The target is a SpoVT-AbrB domain-containing protein from the DPANN archaea, and the sequence used may be just one domain of it. The site combines the target's N-terminal stretch, neighbouring strands and a short helix.

Target sequence: MSYESLESLECLLAISDDKGRVVIPSNIRKPLDIVSGSFVELTYLKVENRNEQAQLLPLKESNHLDTQGRFQTSSNTRKYLGLKKGAYFVAVVKKYV

Starting nanobody: QVQLQESGGGLVQPGGSLRLSCSASGSIKNIIGSGWYRQALGKQRELVANIARLLPPVYIDSVKGRFTISRDNAKNMVYLQMNSLKPEDTAVYFCNAQVPGGEDPPPEPDYWGQGTQVTVSS

Here is the predicted structure of the unmutated complex.
Amino acid sequence: MSYESLESLECLLAISDDKGRVVIPSNIRKPLDIVSGSFVELTYLKVENRNEQAQLLPLKESNHLDTQGRFQTSSNTRKYLGLKKGAYFVAVVKKYV
Amino acid sequence: QVQLQESGGGLVQPGGSLRLSCSASGSIKNIIGSGWYRQALGKQRELVANIARLLPPVYIDSVKGRFTISRDNAKNMVYLQMNSLKPEDTAVYFCNAQVPGGEDPPPEPDYWGQGTQVTVSS
């Protein structure tokens, strides 16, 4: 039986390897009904140090998850956000289709 | 050492209410997101409600209008108010907190409580 699914979820993610891929955890994948090969969109949030507040950036990336369920971020996005292997970031995850 | 501790579960009749609390250890700081999950006997654990930093809380359809998730960052608390309880809400309820790790790469960016039983029975 399928469980109920959500359209999107704001969550904490991490750059998991040197190629800038992100593993989307199972407790995030299941509510969004995401599997390997799914087309997924990330909308990035930026935390402002001075304000200690988060806000959505006008920065989105979409990609198909690979066979291991990983999302490939672009090098331009990682450079802009200062993300390296092991870095955490916050994003809204949304499944297309 | 317990990092998250749930409380507030119990036995209640259909139509009743319970308020679940999740207390995070003072060593847990900067909770980015948190959620309540539930697991009924013989079933897989499922998300019930999620709250994070920016967007409004989200709920699965079967609990919308009946359950409310909230957080108190000053007290390191996350809550689930459950109203109009039904027998199908019977489950162990788990609290989850997503917390950035300190070192690269931390194997577990989130914490889970041990769960609190909610039983809705006449």
């Amino acid at each position: 039986m399928s469980y109920e699914s959500l359209e999107s979820l704001e969550c904490l993610l991490a750059i998991s390897d040197d190629k800038g891929r992100v593993v989307i955890p199972s407790n995030i994948r299941k509510p969004l009904d995401i599997v390997s090969g799914s087309f997924v969109e990330l909308t990035y949030l930026k935390v402002e140090n001075r304000n200690e507040q988060a806000q959505l950036l006008p920065l989105k990336e979409s990609n198909h998850l690979d066979t291991q369920g990983r999302f490939q971020t672009s090098s331009n996005t990682r450079k802009y956000l200062g993300l390296k292997k092991g870095a955490y970031f916050v994003a809204v995850v949304k499944k297309y289709v | 050492q317990v990092q998250l501790q749930e409380s507030g579960g119990g036995l209640v009749q259909p139509g009743g209410s319970l308020r679940l609390s999740c207390s995070a250890s003072g060593s847990i700081k900067n909770i980015i997101g948190s959620g309540w999950y539930r697991q009924a006997l013989g079933k897989q654990r499922e998300l019930v409600a999620n709250i994070a930093r920016l967007l409004p809380p989200v709920y699965i359809d079967s609990v919308k209008g009946r359950f409310t998730i909230s957080r108190d960052n000053a007290k390191n608390m996350v809550y689930l108010q459950m109203n109009s309880l039904k027998p199908e809400d019977t489950a162990v309820y788990f609290c989850n907190a997503q917390v950035p790790g300190g070192e690269d790469p931390p194997p577990e960016p989130d914490y889970w409580g041990q769960g609190t039983q909610v039983t809705v029975s006449s």

Numbering runs sequentially along each chain, and all substitutions are in the nanobody. Every structure and binding effect here is a model's prediction, not an experimental result.

## Design 1

Problem: What does V58W, in CDR2, do to the starting design?

Solution: It is predicted to be very harmful. Val58 packs against the target's Leu6, but with tryptophan the model finds no reliable pose. The bulky ring may not fit these surroundings.

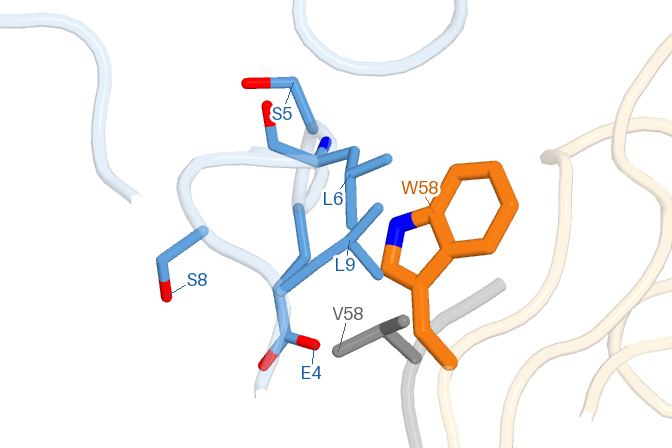
V58W near the target's Ser5, Leu6 and Leu9, with the old side chain gray, the new one orange and target residues blue. These views use one predicted model apiece and draw its polar contacts as dashes; a bond that most other predictions lack is treated as absent in the text.

## Design 2

Problem: How does G101W, in CDR3, fare?

Solution: The design is less likely to bind, by the model. Gly101 only grazes the target's Tyr88, whereas tryptophan packs against it and forms a backbone hydrogen bond. These gains do not explain the decline; perhaps the loop needs glycine's flexibility.

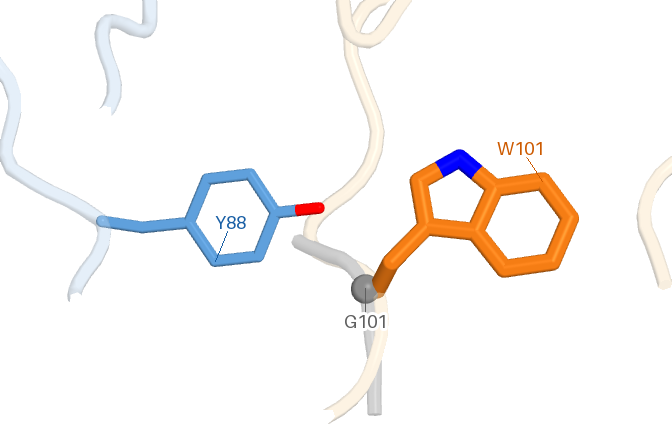
G101W beside the target's Tyr88.

## Design 3

Problem: What follows from R53H in CDR2?

Solution: It is predicted to be harmless but no help, so Arg53 stays. Both residues hydrogen-bond to the target's Glu10 through their backbone, which probably explains the tolerance.

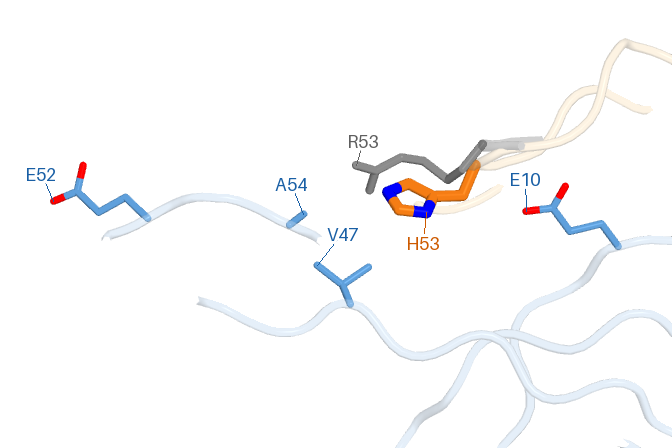
R53H with the target's Glu10, Val47 and Glu52.

## Design 4

Problem: What is the effect of P100I in CDR3?

Solution: By the model, binding becomes far less likely. Pro100 lies against the target's Leu12 and Tyr88, while isoleucine keeps only Leu12. Proline's rigid ring may also hold the loop in shape.

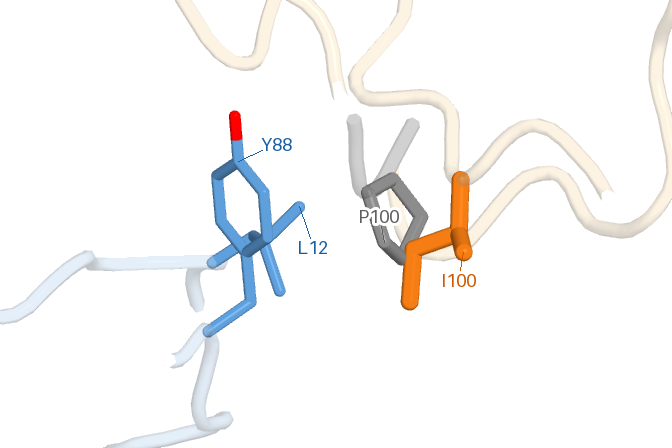
P100I with the target's Leu12 and Tyr88.

## Design 5

Problem: How does CDR2 respond to L54N?

Solution: The substitution is predicted to be severely harmful. Leu54 nestles among the target's Leu45, Ala54, Gln55 and Leu56, and its backbone bonds to Glu10. Asparagine yields no dependable pose, plausibly because a polar amide suits this largely hydrophobic patch poorly.

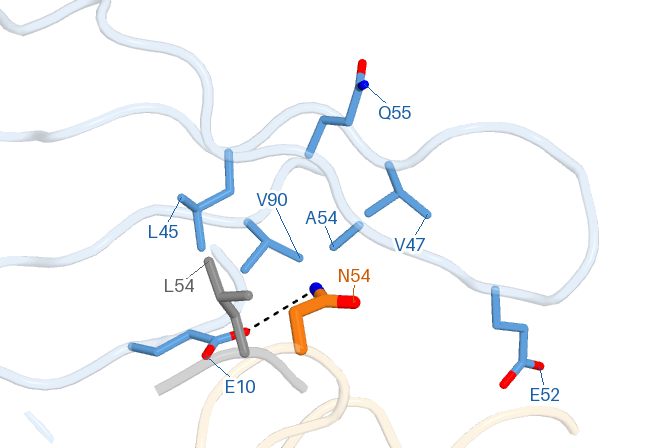
L54N among the target's Glu10, Leu45, Ala54 and Gln55.

## Design 6

Problem: What happens with A52K in CDR2?

Solution: This design is much less likely to bind, by the model. Ala52 sits against the target's Glu10, and with lysine no convincing complex emerges. Opposite charges can attract, but there may be no room for a long side chain.

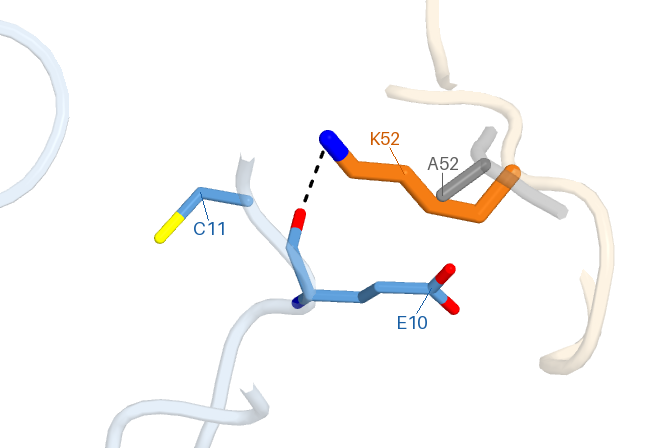
A52K beside the target's Glu10 and Cys11.

## Design 7

Problem: Does V99L, in CDR3, make a difference?

Solution: It is predicted to be harmful. Valine and leucine both merely brush the target's Leu12, and the nanobody's Arg53 gains contact with the target's Glu52. The contacts leave the loss unexplained.

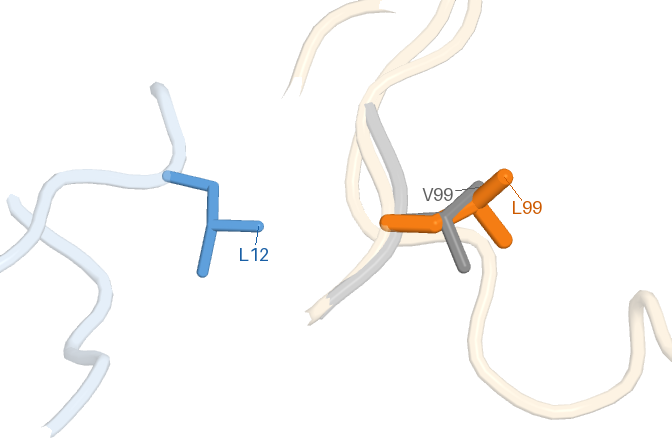
V99L near the target's Leu12.

## Design 8

Problem: What comes of L55H in CDR2?

Solution: Binding is far less likely, by the model. Histidine keeps leucine's backbone bond to the target's Glu10 and its packing on Val92, but the nanobody's Tyr37 loses a hydrogen bond to the target's Asn27. A polar ring may be a poor partner for Val92.

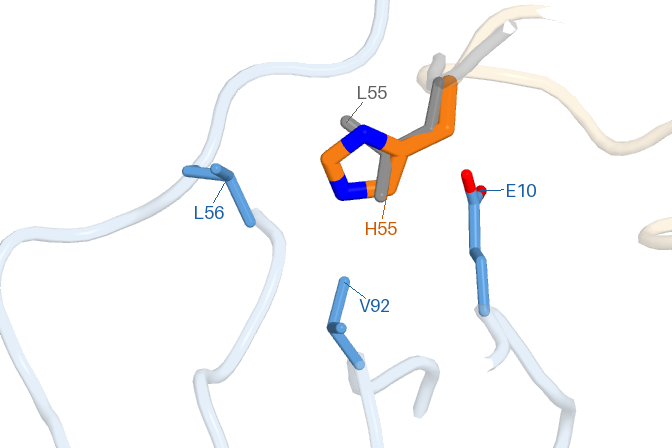
L55H with the target's Glu10, Leu56 and Val92.

## Design 9

Problem: How does D110H, in CDR3, compare with the running best, still the starting design?

Solution: It is predicted to be helpful and joins the running best. Asp110 hardly reaches the target's Asn27. Histidine hydrogen-bonds to Asn27 and the backbone of Leu12, and packs against Pro25 and Ile28. A ring that can both pack and bond appears to suit this junction of strand and helix.

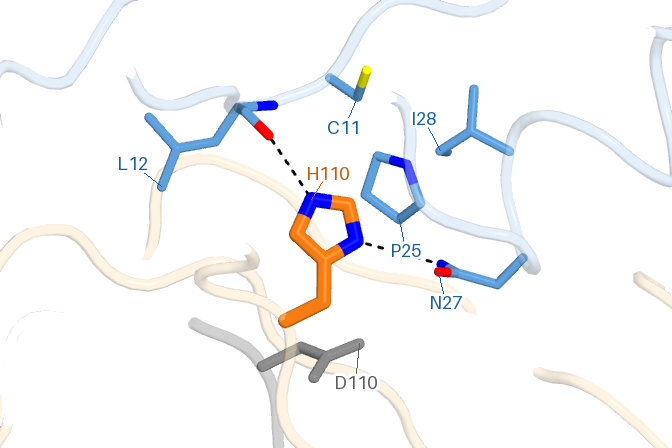
D110H among the target's Leu12, Pro25, Asn27 and Ile28.

## Design 10

Problem: What does I32Y, in CDR1, do to the new running best?

Solution: The design is more likely to bind, by the model, and Tyr32 is kept. In the running best, Ile32 packs only on the target's Leu12. Tyrosine also reaches Glu10, Cys11, Val47, Ala54 and Val90, and hydrogen-bonds to Glu10. Its ring probably fills a hydrophobic hollow while its hydroxyl finds a polar partner.

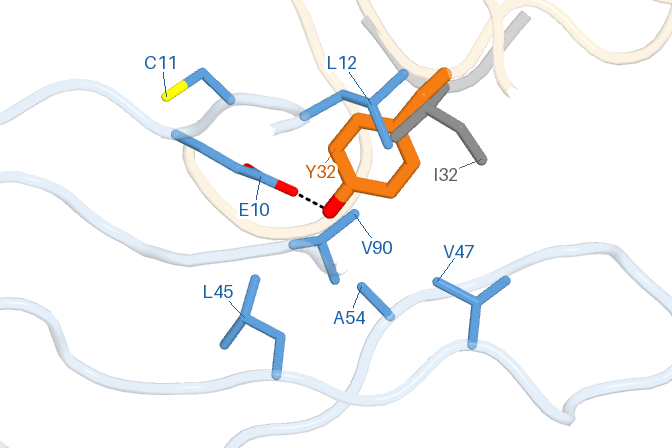
I32Y with the target's Glu10, Cys11, Leu12 and Val90.

## Design 11

Problem: What is the result of N50Y/V58W in CDR2?

Solution: The pair is predicted to be helpful, and both are carried forward. Tyr50 retains asparagine's contact with the target's Leu9, adds Ile28 and bonds to the Glu10 backbone. Trp58 keeps valine's contact with the target's Leu6, trades Leu9 for Tyr3 and hydrogen-bonds to Ser5.

Neither substitution can be credited alone. V58W was predicted to be very harmful in the starting design, so its effect seems to depend on the rest of the nanobody.

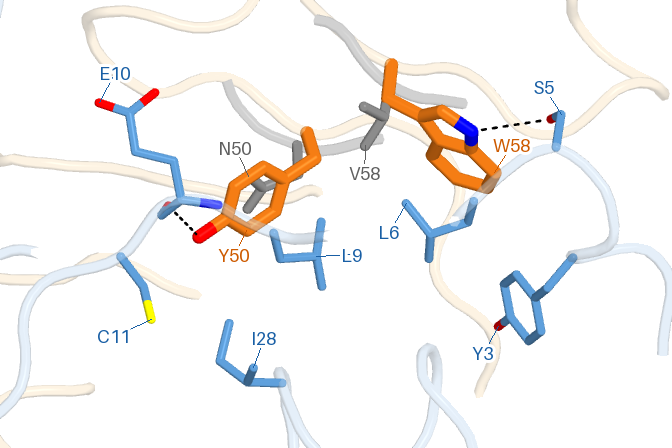
N50Y/V58W with the target's Tyr3, Ser5, Leu6, Leu9, Glu10 and Ile28.

## Design 12

Problem: How does K29W/A52R, spanning CDR1 and CDR2, fare?

Solution: By the model, it is less likely to bind. Nanobody position 29 makes no lasting contact either way. Arg52 only skims the target's Glu10, where alanine packs, and the nanobody's Leu55 loses its hold on Glu10. As with lysine, length at 52 may be the trouble, though the pair cannot be separated.

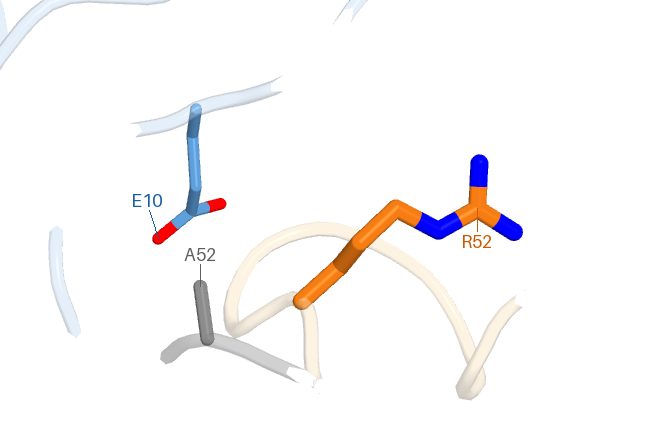
A52R beside the target's Glu10.

## Design 13

Problem: What does K29A do in CDR1?

Solution: It is predicted to be neutral and is not kept. Neither lysine nor alanine touches the target consistently, so there is probably little to gain or lose.

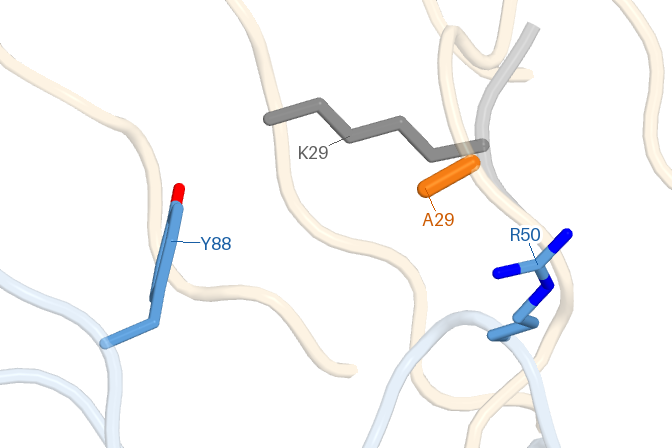
K29A with the target's Arg50 and Tyr88.

## Design 14

Problem: What follows from Y32P/R53Y, in CDR1 and CDR2?

Solution: The combination is predicted to be highly harmful, and the model cannot place it reliably. Proline removes the tyrosine that spans the target's Glu10, Cys11, Leu12 and Val90, a plausible cause. Tyr53 could also disturb the backbone bond that Arg53 makes to Glu10.

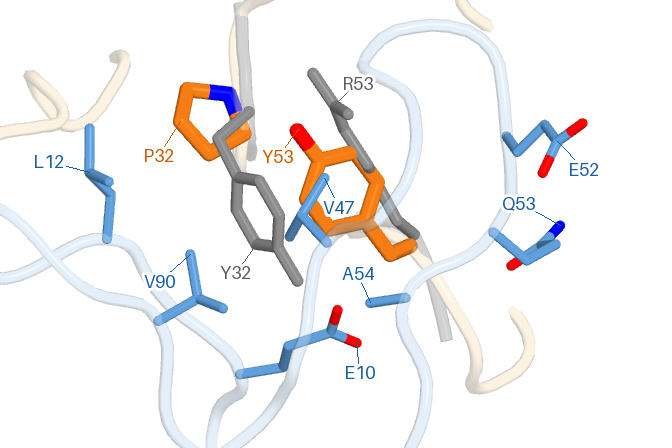
Y32P/R53Y laid onto the earlier design's pose, with the target's Glu10, Leu12, Glu52 and Val90.

## Design 15

Problem: What is the effect of P100I/H110D in CDR3?

Solution: The design is far less likely to bind, by the model, and its pose shifts. Ile100 again misses the target's Tyr88. Asp110 exchanges histidine's contacts with the target's Leu12, Pro25, Asn27 and Ile28 for a hydrogen bond to Ser26. Given designs 4 and 9, both substitutions probably contribute.

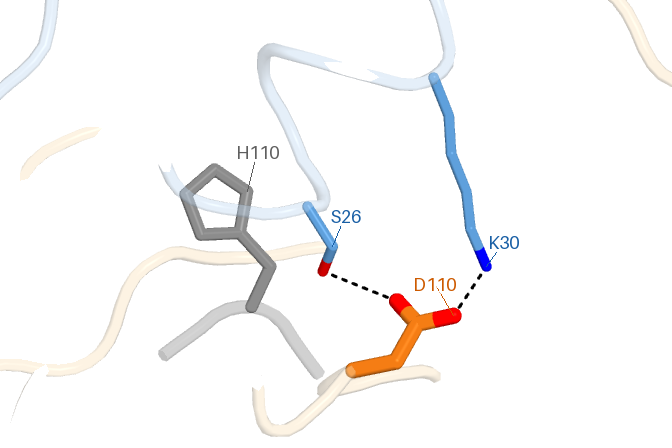
H110D with the target's Ser26 and Lys30, the old binder laid onto the new pose.

## Design 16

Problem: How does L55I/N96Y, in CDR2 and CDR3, compare with the running best?

Solution: The pair is predicted to be harmless, with no real gain, and is not adopted. Ile55 preserves the backbone bond to the target's Glu10 and the packing on Val92. Tyr96 adds packing on the target's Ile28 but gives up asparagine's hydrogen bond to Asn27, and the nanobody's His110 loses its hydrogen bonds. Gains and losses may cancel.

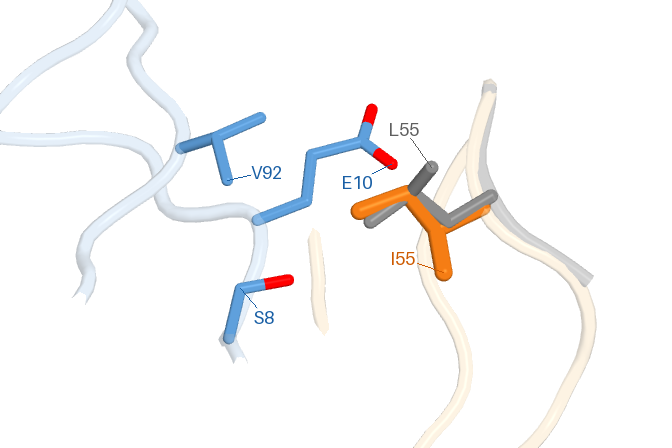
L55I with the target's Ser8, Glu10 and Val92.

## What the target wants

The overall best is design 11, which carries I32Y/N50Y/V58W/D110H. By the model, it is far more likely to bind than the start, and its interface is predicted with confidence.

Final sequence: QVQLQESGGGLVQPGGSLRLSCSASGSIKNIYGSGWYRQALGKQRELVAYIARLLPPWYIDSVKGRFTISRDNAKNMVYLQMNSLKPEDTAVYFCNAQVPGGEDPPPEPHYWGQGTQVTVSS

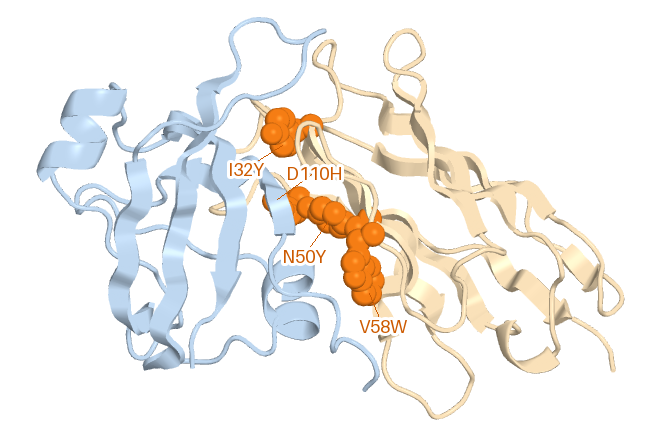
The whole final complex, with the target pale blue, the binder pale orange and the side chains that differ from the start as orange spheres.

The predictions favor a binder that grips the target's strand from Leu9 to Leu12 and the helix around Asn27. Rings that both pack and hydrogen-bond suit these surfaces: tyrosine at nanobody position 32, histidine at 110, and Tyr50 together with Trp58, which covers the target's N-terminal stretch. The nanobody's Tyr37, Asn96 and Trp112 also meet the target's Asn27, and its Gln98 bonds to the target's Leu12 backbone.

In CDR2, the predictions favor a small residue at 52, aliphatic side chains at 54 and 55, and intact backbone bonds from positions 53 to 55 to the target's Glu10. In CDR3, they favor keeping Val99, Pro100 and Gly101. Ala29 and His53 are each tolerated without benefit.

The predictions argue against long, charged side chains at 52, polar ones at 54 or 55, aspartate at 110, and Trp58 alone in the starting design. Extra contacts, as Trp101 shows, do not guarantee better predicted binding.